Q: What is the target, and where is the site?

A: It is a bacterial protein with an HxlR-type helix-turn-helix domain. The site spans helices, strands and a loop, mixing charged and aromatic side chains.

Q: Here is the target: MTKKISNSEKLFHCPVEATLSQIGGKYKMIILCHLIHDGTLRYNELQKYIPQATAKMLTQQLKELEHDGIIHRKVYPVVPPKTEYSLTERGKTLTDIIHSMRDWGRKYMAGSFEE

And the starting antibody Fv: VH: EVQLVESGGGLVQPGGSLRLSCAASGFTLSSYMMHWVRQAPGKGLEWVAAIYSLDGETYYADSVKGRFTISADTSKNTAYLQMNSLRAEDTAVYYCSRSKNGSRLDVWGQGTLVTVSS VL: DIQMTQSPSSLSASVGDRVTITCRASQDIRAFLAWYQQKPGKAPKLLIYSADYLQSGVPSRFSGSRSGTDFTLTISSLQPEDFATYYCQQYYSYPYTFGQGTKVEIK

Computed backbone of the complex, before any changes:
């Protein structure tokens, strides 16, 4: 029983639409790319990697990924408190999708990105 | 600039104890996993232990569980490996390394030799 | 525990050769695999992580690939400084584990 009910209580038309309901969003796949490739990251590290995202947008996208069980948020009770984000087992299953997106970008958008 | 330096290796008899140190410079231990990896003479790499410095969570290879203890002192920016009940098969060069949690071992020290023989 | 099986155990090659080393995981590790290079008397050096990401400062003649639980390190044109022992290592779950190594020797 892992299927989520759609936001409007209708079934998604296709599996791609269902997937996008959880990983669609301006920064979600970029966040996941960093967590897959760089490991567990603090909030400030994610801000540094995604400087174009406002703090409000980044926080909202992280909350949604956590709500959908894709990332885990852990607050360490040190002074000052430190918040870390890591992939769940469900989140790790997105590795192949991330790599496919990167491979497509490398092939068809060469010259449009920093290596 | 980021550097790890191991120390504390030497010759020890079977059943003896030894403590290895791994001094970090150019970064702070916070948010890093610290690892020990060993290599017996002429053999391959064997992962031994890891600690997450923030919460002290530890992991061990089955070959060393109950005999070795990994620890970290963030105030000294140093990780340690306490090795007890040493056996001849523990003879190896011991490397320390670091990673982010769930990530690759990106920085390695030069290693320190531990020889366990009668 | 996840076992990593490398092949071959050793190979001989000439400067300029294309060299391929394989590593098989005993279970699915997604792309959580790294490749290390070790020269005699030296610490290992990270080459590749996440199966196919090149570590900063590593020459582009090194590349990695994945097909299921099979992983490949390729050196497109072997250079004199590439004669070394190569290890794969999974970091999907603890305990972390290494392959047994592949020694690349001059022919």
């Amino acid at each position: 029983m892992t299927k989520k009910i759609s936001n409007s209580e209708k079934l998604f038309h296709c599996p791609v639409e269902a997937t996008l309901s959880q990983i669609g969003g301006k920064y979600k796949m970029i966040i996941l790319c960093h967590l897959i490739h760089d490991g567990t990251l603090r909030y400030n590290e994610l801000q540094k990697y995604i400087p174009q995202a406002t703090a409000k947008m980044l926080t909202q996208q992280l909350k949604e990924l956590e709500h959908d069980g894709i990332i885990h948020r852990k607050v360490y009770p040190v002074v000052p408190p430190k918040t870390e984000y890591s992939l769940t087992e469900r989140g790790k299953t997105l590795t192949d999708i991330i790599h496919s997106m990167r491979d497509w970008g490398r092939k068809y958008m060469a010259g449009s990105f920093e290596e | 600039e980021v550097q790890l330096v191991e120390s504390g290796g030497g010759l020890v008899q079977p059943g003896g104890s030894l403590r290895l140190s791994c001094a970090a410079s150019g970064f702070t231990l916070s948010s890093y996993m610290m690892h020990w990896v060993r290599q017996a003479p002429g053999k391959g790499l064997e992962w031994v232990a890891a600690i997450y410095s923030l919460d002290g969570e530890t992991y061990y290879a089955d070959s060393v569980k109950g005999r070795f203890t990994i620890s970290a002192d963030t105030s000294k920016n140093t990780a340690y490996l306490q090795m007890n009940s040493l056996r001849a098969e523990d003879t190896a060069v011991y490397y320390c390394s670091r990673s982010k949690n769930g990530s690759r071992l990106d920085v390695w020290g030069q290693g320190t030799l531990v020889t366990v023989s009668s | 525990d996840i076992q990593m099986t490398q092949s071959p155990s050793s190979l001989s090659a000439s400067v300029g050769d294309r060299v391929t080393i394989t590593c098989r995981a005993s279970q699915d590790i997604r792309a959580f695999l790294a490749w290390y290079q070790q020269k005699p008397g030296k610490a290992p050096k990270l080459l590749i992580y996440s199966a196919d990401y090149l570590q900063s400062g590593v020459p582009s003649r090194f590349s990695g690939s994945r097909s299921g639980t099979d992983f490949t390190l390729t050196i497109s044109s072997l250079q004199p400084e590439d004669f070394a022992t190569y290890y794969c290592q999974q970091y999907y779950s603890y305990p972390y584990t290494f392959g047994q190594g592949t020694k690349v020797e001059i022919k």

How should I read the results?

A: All structures and mutation effects come from prediction, not measurement. Numbering runs sequentially along each chain, without an antibody scheme. The starting design is the first lead.

Q: What do heavy-chain Tyr52 to Ile and Ser103 to Leu do to binding?

A: Predicted binding becomes far weaker. Tyr52, in CDR-H2, packs against target Tyr76 and hydrogen-bonds to Glu84, while Ser103, in CDR-H3, grazes target His37 through Gly39. Ile cannot make that bond and Leu may crowd the site, but without a reliable pose the cause is uncertain.

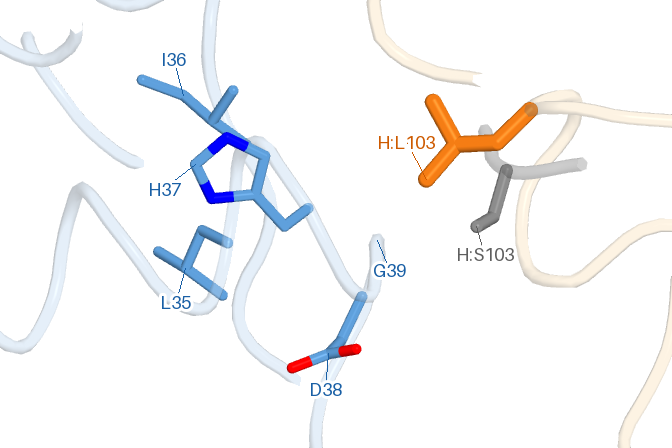
Heavy-chain Ser103 to Leu near target His37, Asp38 and Gly39, with the old side chain gray, the new orange and the target blue. The close-ups each come from a single predicted structure, whose polar contacts are dashed; a bond that most other predictions lack is treated as absent in the text.

Q: Do heavy-chain Ser30 to His and Ser103 to Asp tighten binding?

A: No, it is predicted to be far weaker, again with no dependable pose. Ser30, in CDR-H1, only brushes target Arg42 and Lys82. Asp103 might repel target Asp38, though either mutation could be responsible.

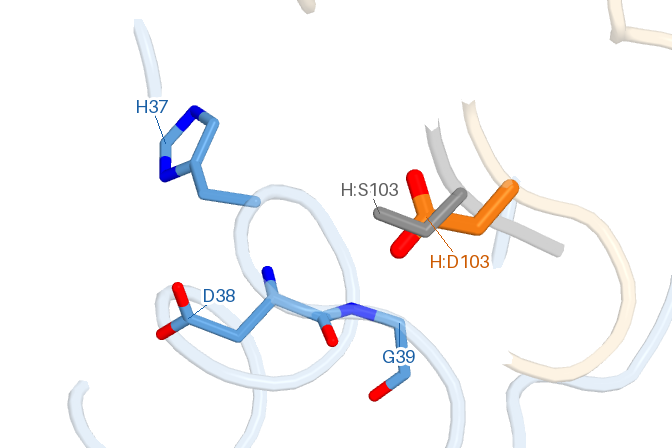
Heavy-chain Ser103 to Asp near target His37, Asp38 and Gly39.

Q: True or false: light-chain Tyr53 to Trp weakens binding.

A: False; modelled binding is roughly equal. This CDR-L2 ring still packs against target His37 and Arg102. It loses a hydrogen bond to His37 but reaches Arg106, and light-chain Ser50 bonds to target His99, perhaps an even trade. The starting design remains the lead.

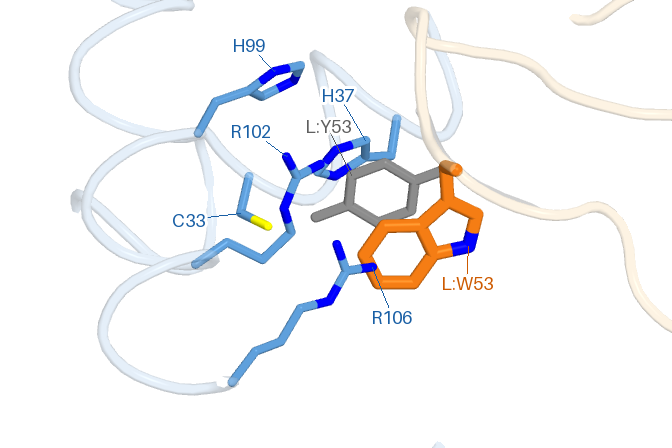
Light-chain Tyr53 to Trp among target His37, Arg102 and Arg106.

Q: Is the binder improved by heavy-chain Leu54 to Ile and Lys100 to Arg, with light-chain Arg30 to Ile?

A: The prediction says so, and all three carry forward. Ile54 keeps the packing on target Tyr76, and Arg100 the salt bridge to Glu45. In CDR-L1, position 30 shifts from target Thr93 to Lys92 and Thr95, while heavy-chain Arg104 loses its bridge to target Asp38. Removing a positive charge beside Lys92 may help, but no mutation is isolated.

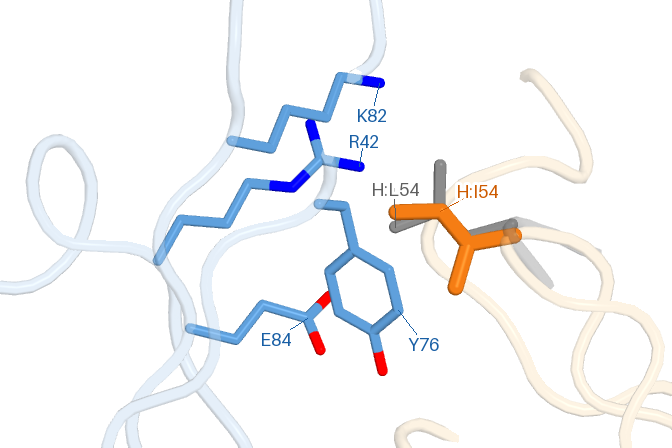
Heavy-chain Leu54 to Ile near target Tyr76, Lys82 and Glu84.

Q: What follows from heavy-chain Arg100 to Lys and Arg104 to Lys?

A: Predicted binding is unchanged, so the current lead stays. Lys100 still pairs with target Glu45. Lys104 keeps the hydrogen bond to the target's His37 backbone and restores the Asp38 bridge, without evident benefit.

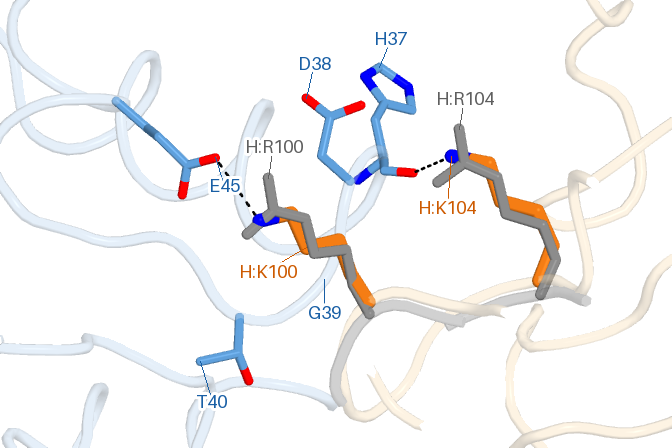
Heavy-chain Arg100 and Arg104, each to Lys, near target His37, Asp38 and Glu45.

Q: Does heavy-chain Ser103 to Lys, with light-chain Ile30 to Thr and Asp52 to Leu, bind more tightly?

A: No, modelled binding is far weaker, and the pose is unreliable. Leu cannot replace Asp52's salt bridge to target Arg102, and Thr offers Lys92 less nonpolar surface. Ser103 has been replaced in every such collapse, suggesting limited room, though it never changes alone.

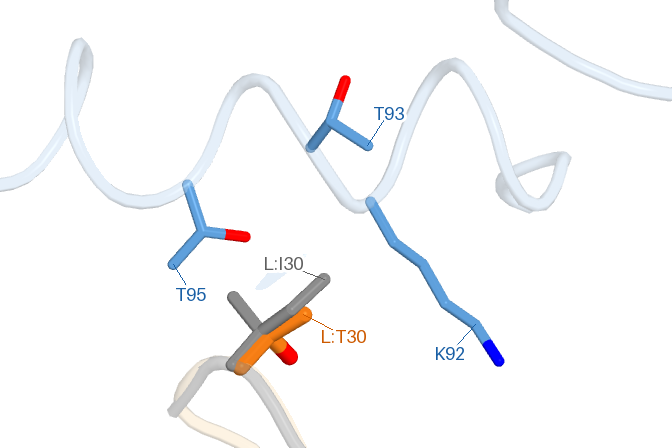
Light-chain Ile30 to Thr, laid onto the earlier design's pose, near target Lys92, Thr93 and Thr95.

Q: True or false: heavy-chain Tyr52 to Arg with light-chain Phe32 to Tyr binds less tightly.

A: True, as predicted here. Arg52 hydrogen-bonds to target Tyr76, but gives up the Glu84 contacts and brings positive charge near Lys74. Tyr32 packs on target Lys92 as Phe does, making Arg52 the likelier cause.

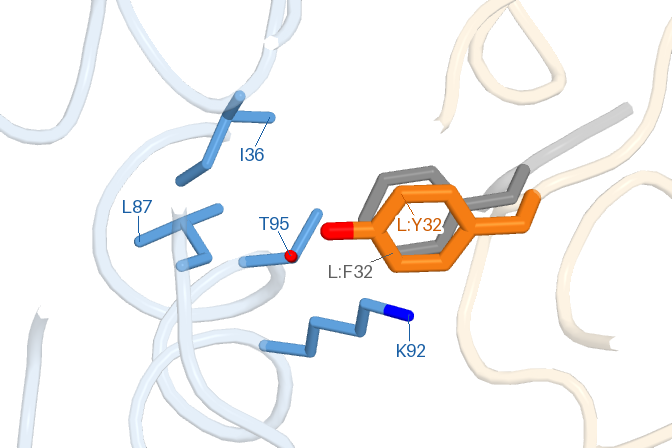
Light-chain Phe32 to Tyr near target Lys92 and Thr95.

Q: Do heavy-chain Ile54 to Leu and Arg104 to Lys improve the current lead?

A: Apparently not; predicted binding holds level. These conservative swaps preserve the packing on target Tyr76 and the bond to the His37 backbone. Neither is kept.

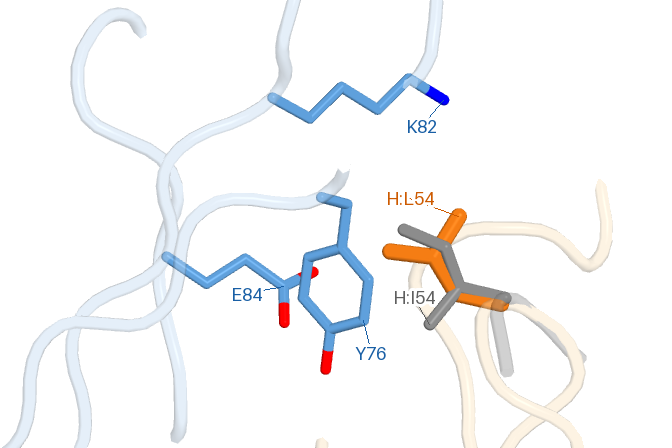
Heavy-chain Ile54 to Leu beside target Tyr76, Lys82 and Glu84.

Q: What effect do light-chain Tyr49 to Phe and Tyr53 to Trp have?

A: Predicted binding strengthens, and both join the lead. Phe49, a framework residue, keeps packing on target His37. Trp53 adds His99 to its His37 and Arg102 contacts, and light-chain Ser50 bonds to target His99. Trp53 alone was neutral earlier, so the gain may depend on Phe49 or the intervening mutations.

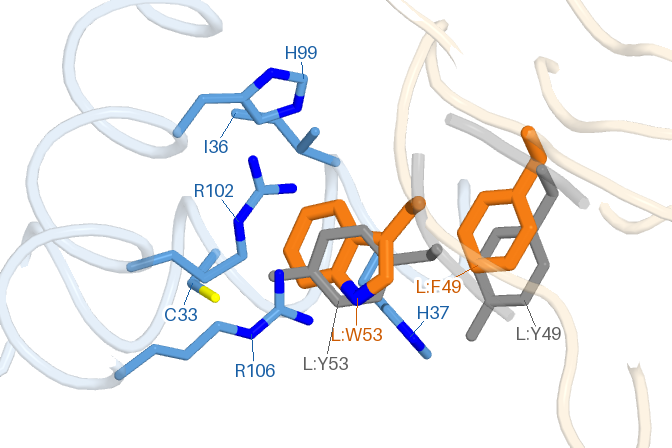
Light-chain Tyr49 to Phe and Tyr53 to Trp around target His37, His99 and Arg102.

Q: Does heavy-chain Asp55 to Glu bind more tightly?

A: No, computed binding is essentially unchanged. The longer acid keeps the salt bridge to target Lys74 and the packing on Tyr76. Asp stays.

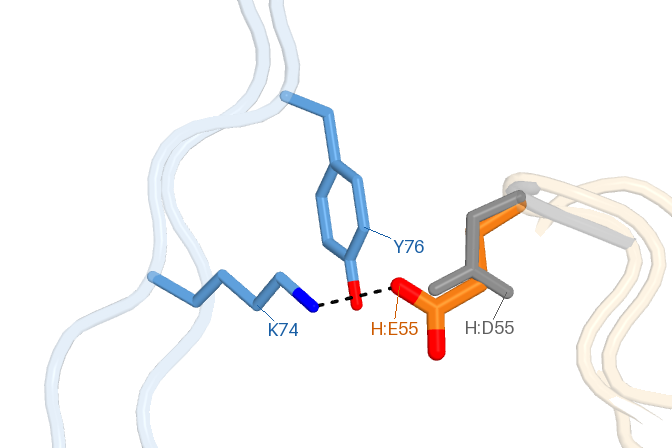
Heavy-chain Asp55 to Glu beside target Lys74 and Tyr76.

Q: True or false: heavy-chain Arg104 to Glu loosens binding.

A: False; the prediction is about equal. Glu loses the bond to the target's His37 backbone and hardly reaches that residue. Tolerance of a charge reversal suggests this position contributes little. Arg stays.

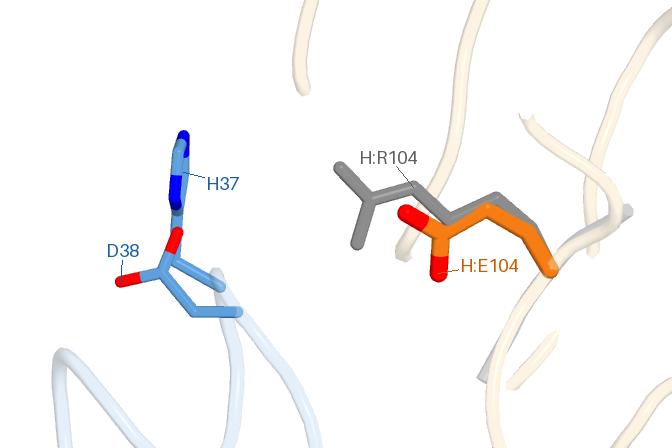
Heavy-chain Arg104 to Glu near target His37 and Asp38.

Q: Is the binder improved by heavy-chain Asn101 to Glu?

A: It appears so in the prediction, and Glu101 is kept. The backbone hydrogen bonds with target Thr40 persist, and the longer side chain adds another. Heavy-chain Arg100 now packs on target Leu41, and heavy-chain Ser103 bonds to the target's Asp38 backbone, suggesting a better-seated CDR-H3.

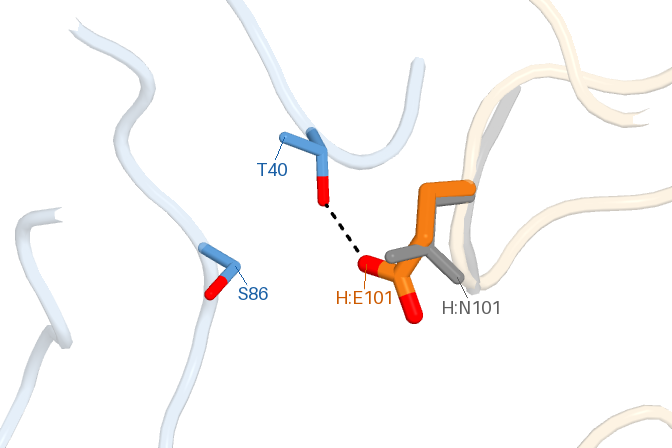
Heavy-chain Asn101 to Glu near target Thr40 and Ser86.

Q: What does light-chain Phe49 to Ser do?

A: Modelled binding weakens. Phe packs on target His37, whereas Ser makes no lasting contact, probably being too small. Light-chain Ser50 also loses its bond to target His99.

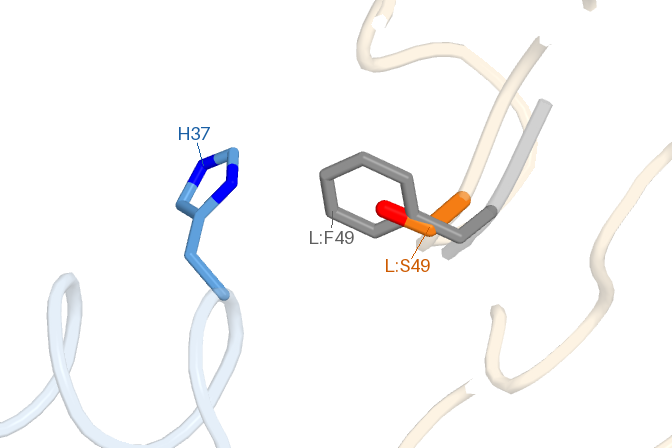
Light-chain Phe49 to Ser beside target His37.

Q: Does light-chain Trp53 to Gln tighten binding?

A: No, it is predicted to be weaker. Trp in the current lead covers target Cys33, His37, His99 and Arg102; Gln retains only His37. A broad aromatic face seems to suit this patch.

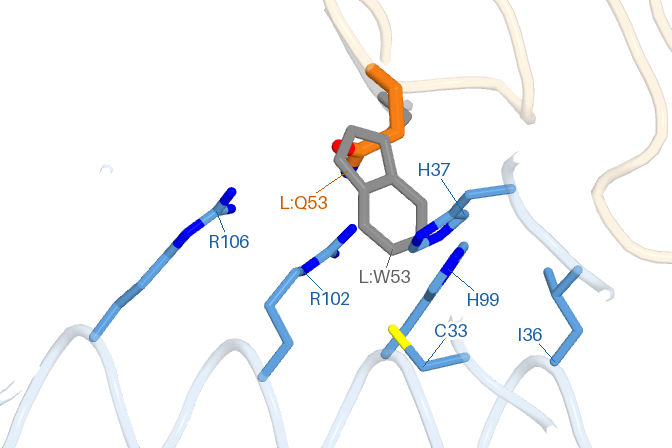
Light-chain Trp53 to Gln among target Cys33, His37, His99 and Arg102.

Q: True or false: light-chain Phe49 to Leu binds less tightly.

A: False; expected binding is similar. Leu still packs on target His37, so nonpolar bulk apparently suffices without a ring. Phe stays.

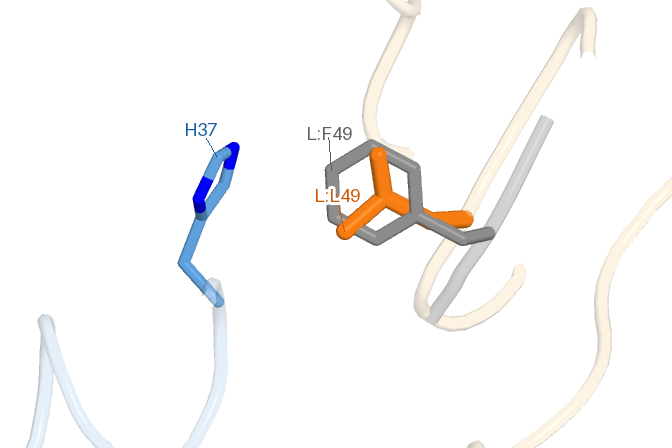
Light-chain Phe49 to Leu beside target His37.

Q: Do heavy-chain Ile54 to Asp and Arg100 to Lys, with light-chain Ile30 to Tyr, improve the binder?

A: It appears not; predicted binding worsens greatly. Asp54 gains a salt bridge to target Lys82 but sits near the like-charged Glu84. Lys100 keeps target Glu45 yet loses packing on Asp38 and Leu41, and Tyr30 loses target Lys92. Any of these could contribute.

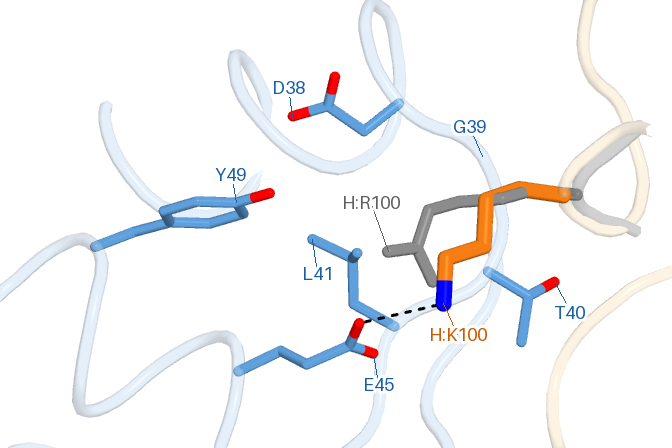
Heavy-chain Arg100 to Lys near target Asp38, Leu41 and Glu45.

Q: Which design is best overall?

A: The lead from the Glu101 step, predicted to bind far better than the start. It carries heavy-chain Ile54, Arg100 and Glu101, and light-chain Ile30, Phe49 and Trp53.

Its sequence is: VH: EVQLVESGGGLVQPGGSLRLSCAASGFTLSSYMMHWVRQAPGKGLEWVAAIYSIDGETYYADSVKGRFTISADTSKNTAYLQMNSLRAEDTAVYYCSRSREGSRLDVWGQGTLVTVSS VL: DIQMTQSPSSLSASVGDRVTITCRASQDIIAFLAWYQQKPGKAPKLLIFSADWLQSGVPSRFSGSRSGTDFTLTISSLQPEDFATYYCQQYYSYPYTFGQGTKVEIK

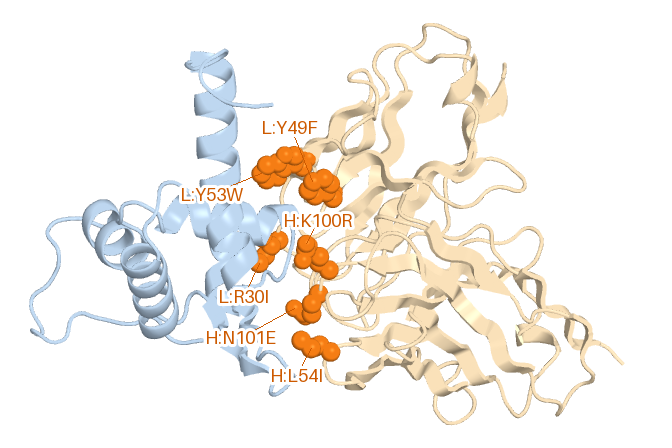
The final complex, target pale blue and binder pale orange, with side chains that differ from the start as orange spheres.

Q: What does this target want from a binder?

A: The predictions favor nonpolar cover around target His37: Phe or Leu at light-chain 49 and a large aromatic at 53. They also favor heavy-chain Glu101 bonding to target Thr40.

With less certainty, they favor heavy-chain Tyr52 against target Glu84, aliphatic residues at heavy-chain 54 and light-chain 30, and a small heavy-chain Ser103. Salt bridges accompany these: heavy-chain 55 and 100 to target Lys74 and Glu45, and light-chain Asp52 and Arg66 to target Arg102 and Asp96. Heavy-chain 104 is tolerant.

The predictions argue against small or flexible polar replacements at light-chain 49 and 53 and, more tentatively, against enlarging heavy-chain Ser103 or placing like charges beside target Lys74 and Glu84.